A nanobody at the surface of a 2Fe-2S protein

The target is a 2Fe-2S iron-sulfur cluster-binding protein from Roseobacteraceae, and the sequence shown may be one domain of it. The site is a patch of loops and short helices. Nothing here is measured in a laboratory: both the structures and the effect of each substitution are computed.

Target sequence: MIKITLVDADKATHELEVAAGSTLMEAARNNMIRGIDADCGGAAACGTCAMSFSSDWQHILQGRSEEEDDMLEFSVAEPEKCRLTCQIILTEEMNGLHATVETEQG

Starting nanobody: QVQLVESGGGLVRTGGSLRLSCAASGSISEPYNTKWYRQAPGLQREWIATITSGGLPIYASSVEGRFTGSRENEETVYLYLNNLEPEDTAVYYCEVVLLRSGVSYWGQGTQVTVSS

Backbone model:
């Protein structure tokens, strides 16, 4: 189990204990974090699971694919700060992870 | 209904290798991740690897460098266990997590025993 902190779409802060090996999207969905939509199927096919991270976390997260980069460029205002959470598998190194739900801005 | 069957466990000497498989039977109509766990007697179950629907393997630090995961096809994932030690003795389980619905399926486990 690792401890993570998520800020939902309503700016509420959630401290969660989650299993390593799950995706961040799974963790958020299973804890009913507002602003995460799992309709995309987890293949970087939509931008409804985006969260932003401080630069300190970017080197610990798994690398992003061209598909994720393209989707983020389409979906969020600051794609360089964001990841699609369906593409992030939680690891022991991510204990203390802090992330903020990003919603699409239309 | 999806059923998962792990196979490939057995008895091996220290330093040996095994290949585990996790095979899904039945129709799966959405992408899924496959997760590997192990549980030694009297210990908590430990996550050891996840293989994404796209085939990206991610490992726990306890097994990184020794274990390798790969997706063979839509239905089968392998976990290669190399340089095995007695401490790797455990029942190994796979879990399939459906990415849209969030539904999980578990196998019954396969025993790995590493002797000195």
């Amino acid at each position: 189990m690792i401890k993570i902190t998520l800020v939902d779409a309503d700016k509420a802060t959630h401290e969660l204990e989650v299993a390593a090996g799950s995706t961040l999207m799974e963790a958020a969905r299973n804890n009913m974090i507002r602003g995460i939509d799992a309709d995309c199927g987890g293949a970087a096919a939509c931008g409804t699971c985006a969260m932003s991270f401080s630069s300190d976390w970017q080197h610990i997260l798994q690398g992003r694919s061209e598909e994720e980069d393209d989707m983020l460029e389409f979906s969020v205002a600051e794609p360089e700060k964001c990841r699609l959470t369906c593409q992030i598998i939680l690891t022991e190194e991510m204990n203390g992870l802090h992330a903020t739900v990003e919603t699409e801005q239309g | 209904q999806v059923q998962l069957v792990e196979s490939g466990g057995g008895l091996v000497r220290t330093g040996g290798s095994l290949r585990l498989s996790c095979a899904a039977s039945g129709s799966i109509s959405e992408p899924y991740n496959t997760k590997w766990y192990r549980q030694a007697p009297g210990l908590q179950r430990e996550w050891i690897a996840t293989i994404t629907s796209g085939g990206l393997p991610i490992y726990a630090s306890s097994v990184e460098g020794r274990f390798t995961g790969s997706r063979e096809n839509e239905e089968t994932v392998y976990l290669y266990l190399n340089n095995l030690e007695p401490e790797d003795t455990a029942v190994y389980y796979c879990e399939v997590v459906l990415l849209r619905s969030g539904v999980s399926y578990w196998g019954q486990g396969t025993q790995v025993t590493v002797s000195s």

Numbering is sequential along each chain. In the starting binder, K35 of CDR1 forms a salt bridge with target E26, and framework W47 rests on target A20 and G21. CDR2 covers target I89, while CDR3 reaches target R29, D39, G41 and G42. Each variant is compared with the baseline, the best design up to that point.

The binder is first altered by T50S, and its predicted grip on the target loosens. In CDR2, T50 hydrogen-bonds to the backbone of target G21 and packs against target I89. Serine keeps the hydroxyl but lacks the methyl group, which may supply that packing. The variant has no reliable pose to confirm this.

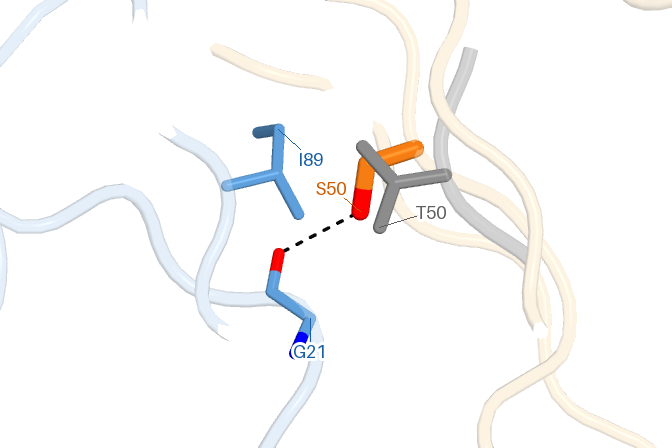
T50S beside target G21 and I89, with the old side chain gray, the new one orange and target residues blue. Here and below, any dashes link polar atoms that lie close in one sampled model; the text counts only contacts that most of the models share.

With R100E in place, the binder is expected to bind less well. R100, in CDR3, hydrogen-bonds to the backbone of target D39 and lies against target G41. Glutamate cannot donate to a backbone carbonyl and would bring negative charge near an aspartate, a plausible cost, although its placement is uncertain.

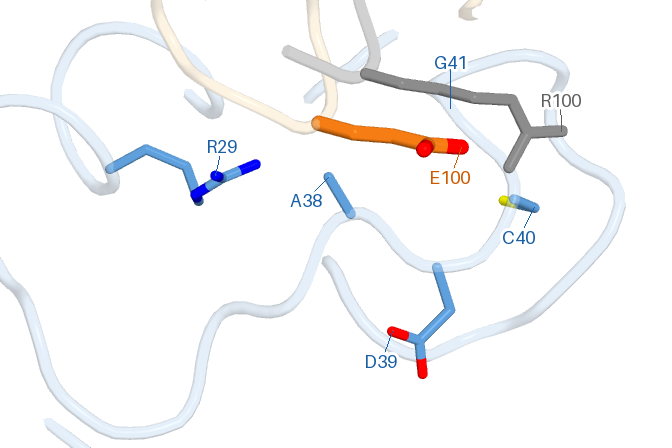
R100E with target R29, D39 and G41.

The N33Q variant is predicted to bind less tightly than the baseline. N33, in CDR1, only grazes target T23 and E26. Glutamine offers the same amide on a longer arm, but no dependable complex emerges, and such faint contacts do not explain the loss.

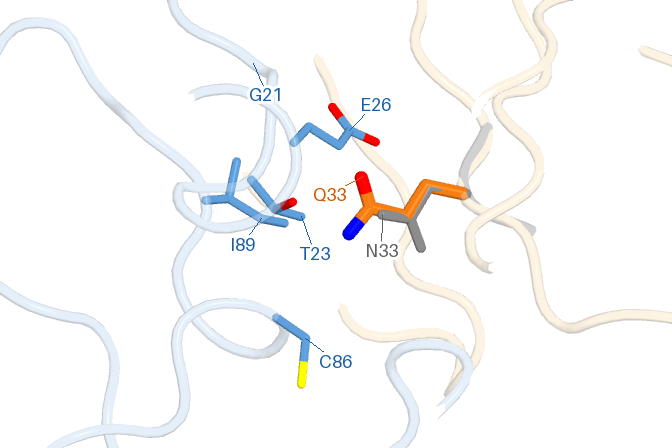
N33Q, laid onto the baseline pose, near target T23, E26 and C86.

Substituting L98D in CDR3 weakens the modelled grip. L98 merely brushes target R29, and the aspartate variant finds no convincing pose. The charge may disturb the loop itself, but the contacts leave the cause open. The starting design remains the baseline.

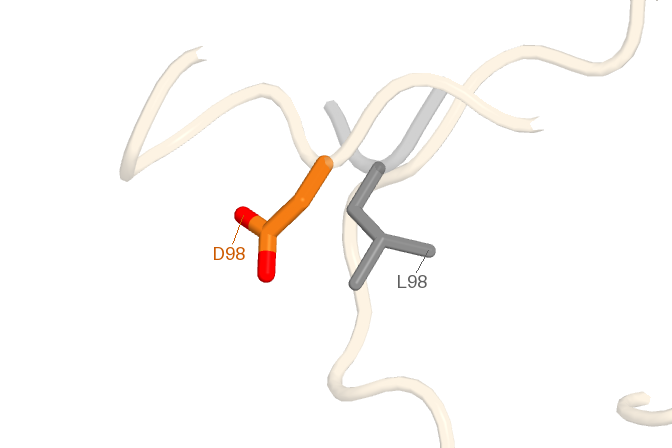
L98D, with no target residue close enough to be drawn.

With G54L, predicted binding is far better. G54 in CDR2 has no lasting contact, whereas leucine packs against target A43. Elsewhere, binder P31 meets target G41, N33 hydrogen-bonds to target E26 and W47 reaches target I89, while L99 leaves target G42. The nonpolar side chain probably fills space that glycine leaves empty. This variant becomes the baseline.

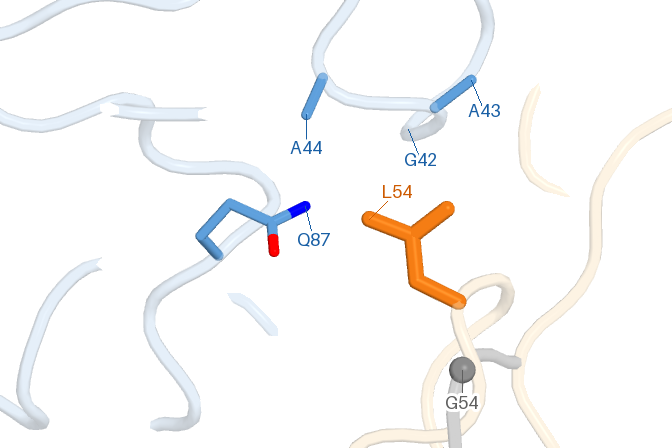
G54L with target G42, A43, A44 and Q87.

The L56Y variant forms a weaker predicted complex than the baseline. Neither leucine nor tyrosine at this CDR2 position touches the target consistently, so the contacts offer no explanation. The substitution is set aside.

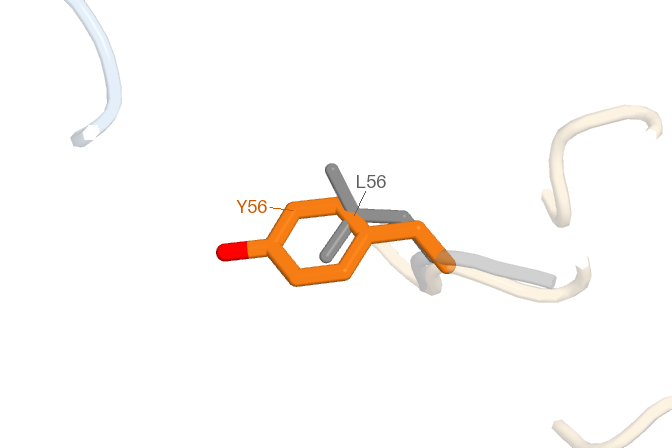
L56Y, with no target residue near enough to be shown.

The binder is next altered by L56Y and P57E together, and its computed grip tightens. The pose shifts. Y56 now hydrogen-bonds to target E68 and to both the side chain and backbone of target S65, and packs among target Q62, R64, E68 and Q87. Binder E57 bonds through its backbone to target Q62, where proline made no steady contact. Binder T52 engages target Q87, and N33 trades target E26 for the backbone of C86, while the links from binder P31 to target G41 and from K35 to target S22 disappear.

Since L56Y alone is unfavorable, P57E makes the difference in this setting, perhaps because removing proline frees the backbone and lets the tyrosine settle. P57E is not tested alone. Both substitutions enter the baseline.

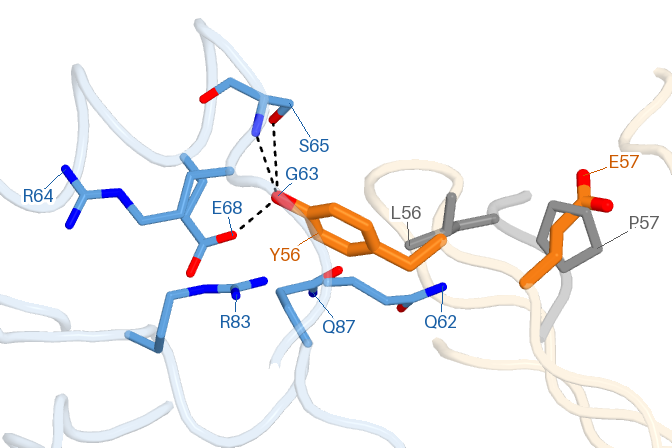
L56Y and P57E with target Q62, R64, S65, E68 and Q87.

With Y56F, the binder is expected to bind far worse. Phenylalanine still lies against target S65 and Q87, but the hydrogen bonds to target S65 and E68 vanish. Neighboring contacts rearrange: binder S53 moves from target Q87 to G42, L54 loses target E67, and N33 and K35 regain their earlier partners. Only a hydroxyl has been removed, which suggests that it anchors this arrangement of CDR2.

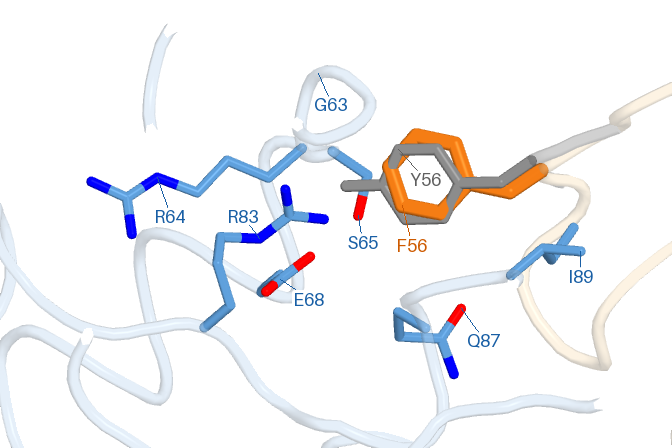
Y56F among target S65, E68, R83 and Q87.

The I58E variant is predicted to bind more tightly than the baseline. In CDR2, I58 packs against target Q62, I89 and T91, and glutamate retains I89 and T91. Its methylene groups may provide enough packing while the carboxylate faces water, but no new bond accounts for the gain. I58E is carried forward.

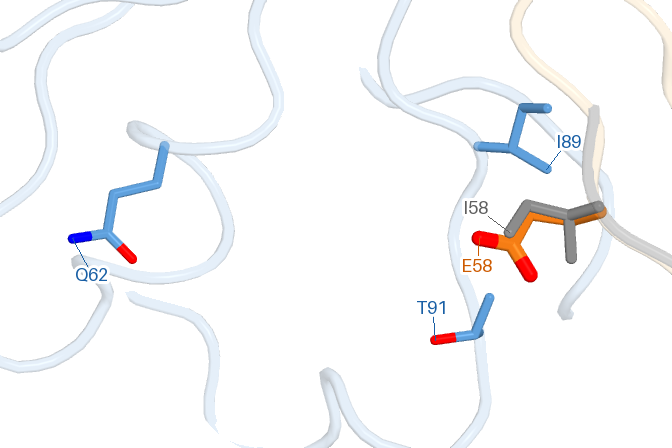
I58E beside target Q62, I89 and T91.

Introducing L54E and R100E together greatly loosens the predicted grip. In the baseline pose, L54 packs against target E67, E68, M71 and Q87. Glutamate gains a hydrogen bond to target S65, but gives up E68 and M71 and puts its charge close to target E67, while binder Y56 loses a bond to S65. Position 100 keeps its backbone bond to target R29. Repulsion at position 54 is a likely cause, although the two substitutions cannot be separated here.

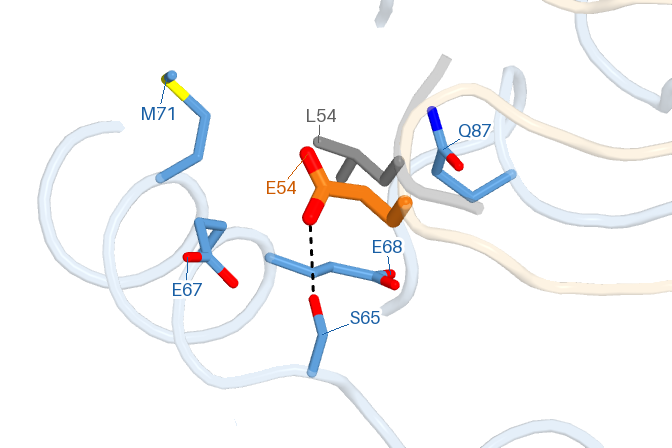
L54E with target S65, E67, E68, M71 and Q87.

With L54K, modelled binding is far worse. Lysine might seem suited to target E67 and E68, yet no credible pose replaces the one that leucine supports. Taken with the preceding variant, this suggests that position 54 needs nonpolar bulk against target M71 and the carbon chains of the glutamates, rather than either charge.

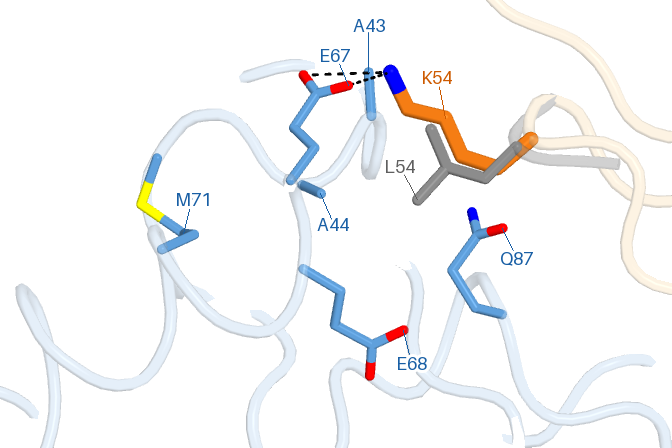
L54K near target E67, E68, M71 and Q87.

The L99K variant is computed to bind far less tightly than the baseline. L99 in CDR3 packs on target C86 and bonds through its backbone to target R29. Lysine could preserve a backbone bond, but would bring positive charge to a nonpolar contact near an arginine. This remains an inference, since the variant cannot be placed with confidence.

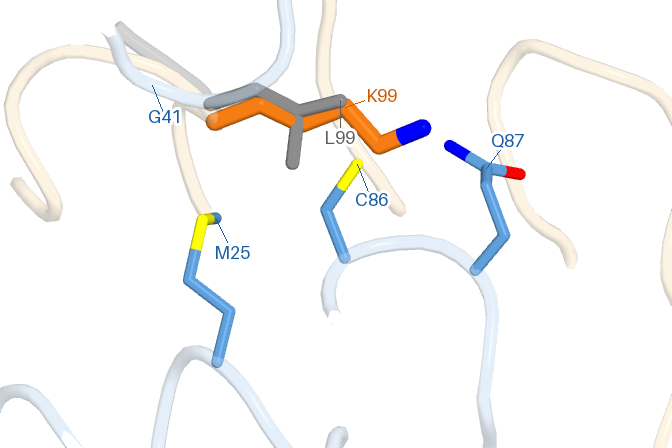
L99K, overlaid on the baseline pose, with target M25, G41 and C86.

The binder is altered by S53P, and its expected grip weakens sharply. S53 in CDR2 hydrogen-bonds to target Q87. Proline has neither a hydroxyl nor a backbone NH, and it restricts the turn next to binder L54. Either effect could explain the absence of a reliable pose.

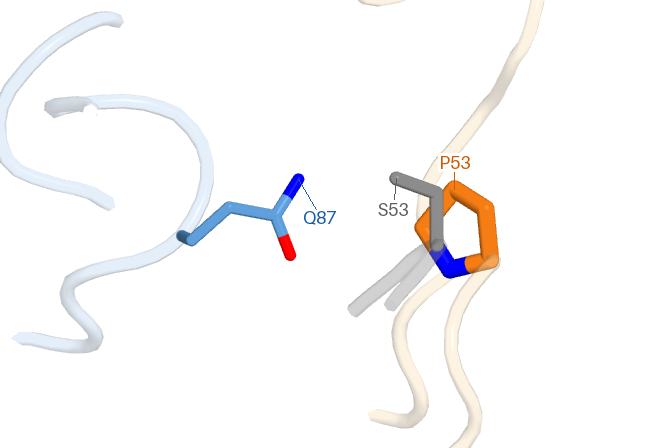
S53P, superimposed on the baseline pose, beside target Q87.

With T52G and Y56V in place, predicted binding is far worse. T52 hydrogen-bonds to target Q87 and packs on Q87 and I89, whereas glycine holds nothing steadily. Valine at position 56 touches target I89 but loses the tyrosine's bonds to target S65 and E68. The pose shifts, returning binder L54 to target A43 and R100 to target D39. Both substitutions remove polar anchors, and neither can be blamed alone.

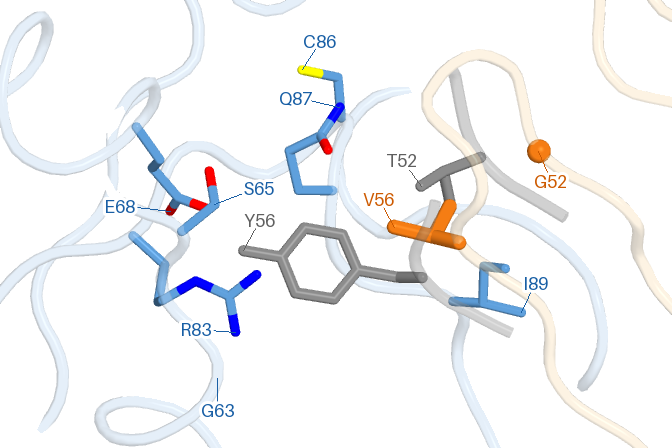
T52G and Y56V with target S65, E68, Q87 and I89.

The Y56W variant forms a less tight predicted complex than the baseline. Tryptophan packs against target G63, R64, R83 and Q87 and still hydrogen-bonds to target E68. The bonds to target S65 are lost, however, and binder L54 leaves target M71. The remaining bond may be why the penalty is milder than for phenylalanine.

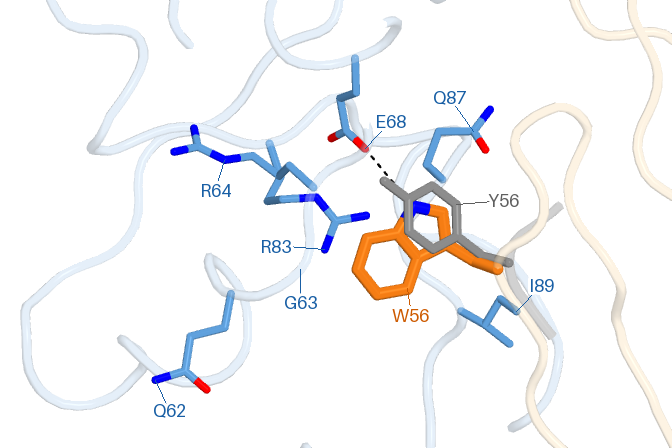
Y56W among target G63, R64, E68, R83 and Q87.

Combining Y56L and L99V greatly reduces the modelled grip. Leucine at position 56 retains only packing on target Q87. Valine at position 99 keeps target R29 and C86 and adds M25, while binder P31 meets target G42. The lost tyrosine bonds are the likelier cause, given Y56F, but L99V is not tested separately.

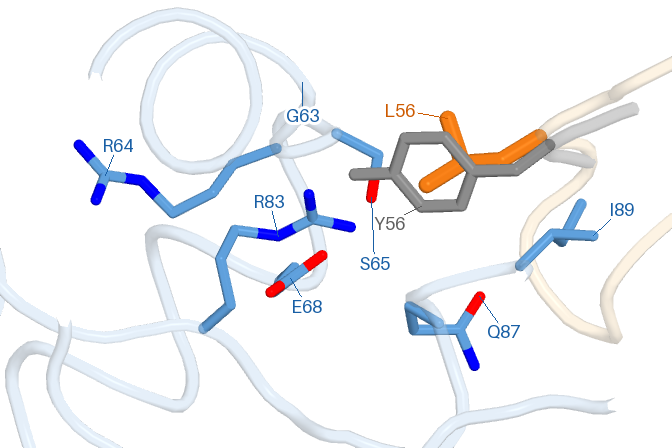
Y56L with target S65, E68 and Q87.

The best design carries G54L, L56Y, P57E and I58E, all in CDR2. Its interface is modelled with confidence, and it is predicted to bind far better than the starting nanobody.

Final nanobody: QVQLVESGGGLVRTGGSLRLSCAASGSISEPYNTKWYRQAPGLQREWIATITSLGYEEYASSVEGRFTGSRENEETVYLYLNNLEPEDTAVYYCEVVLLRSGVSYWGQGTQVTVSS

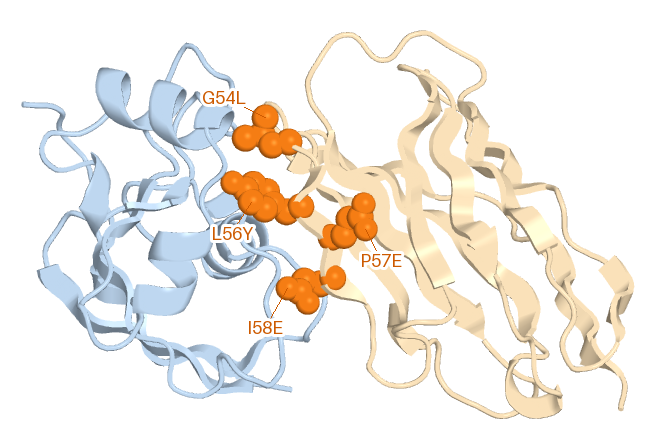
The whole final complex, with the target pale blue, the binder pale orange and side chains that differ from the start as orange spheres.

The predictions favor a binder whose CDR2 gathers around target Q87, with the small hydroxyl side chains of T52 and S53 supplying hydrogen bonds. Position 54 does best with leucine against target E67, E68 and M71. Position 56 does best with tyrosine bridging target S65 and E68, an advantage seen with glutamate rather than proline at position 57. At position 58, glutamate is preferred to isoleucine over target I89 and T91, for reasons that remain unclear.

Around this center, the favored binder keeps T50 and W47 near target G21, K35 paired with target E26, and N33 and a nonpolar L99 at target C86, while the CDR3 backbone holds target R29. The predictions discourage charge at position 54, lysine at 99, proline at 53 and any tested replacement for the seated Y56. In the starting pose they also disfavor serine at 50, glutamine at 33 and acidic residues at 98 or 100.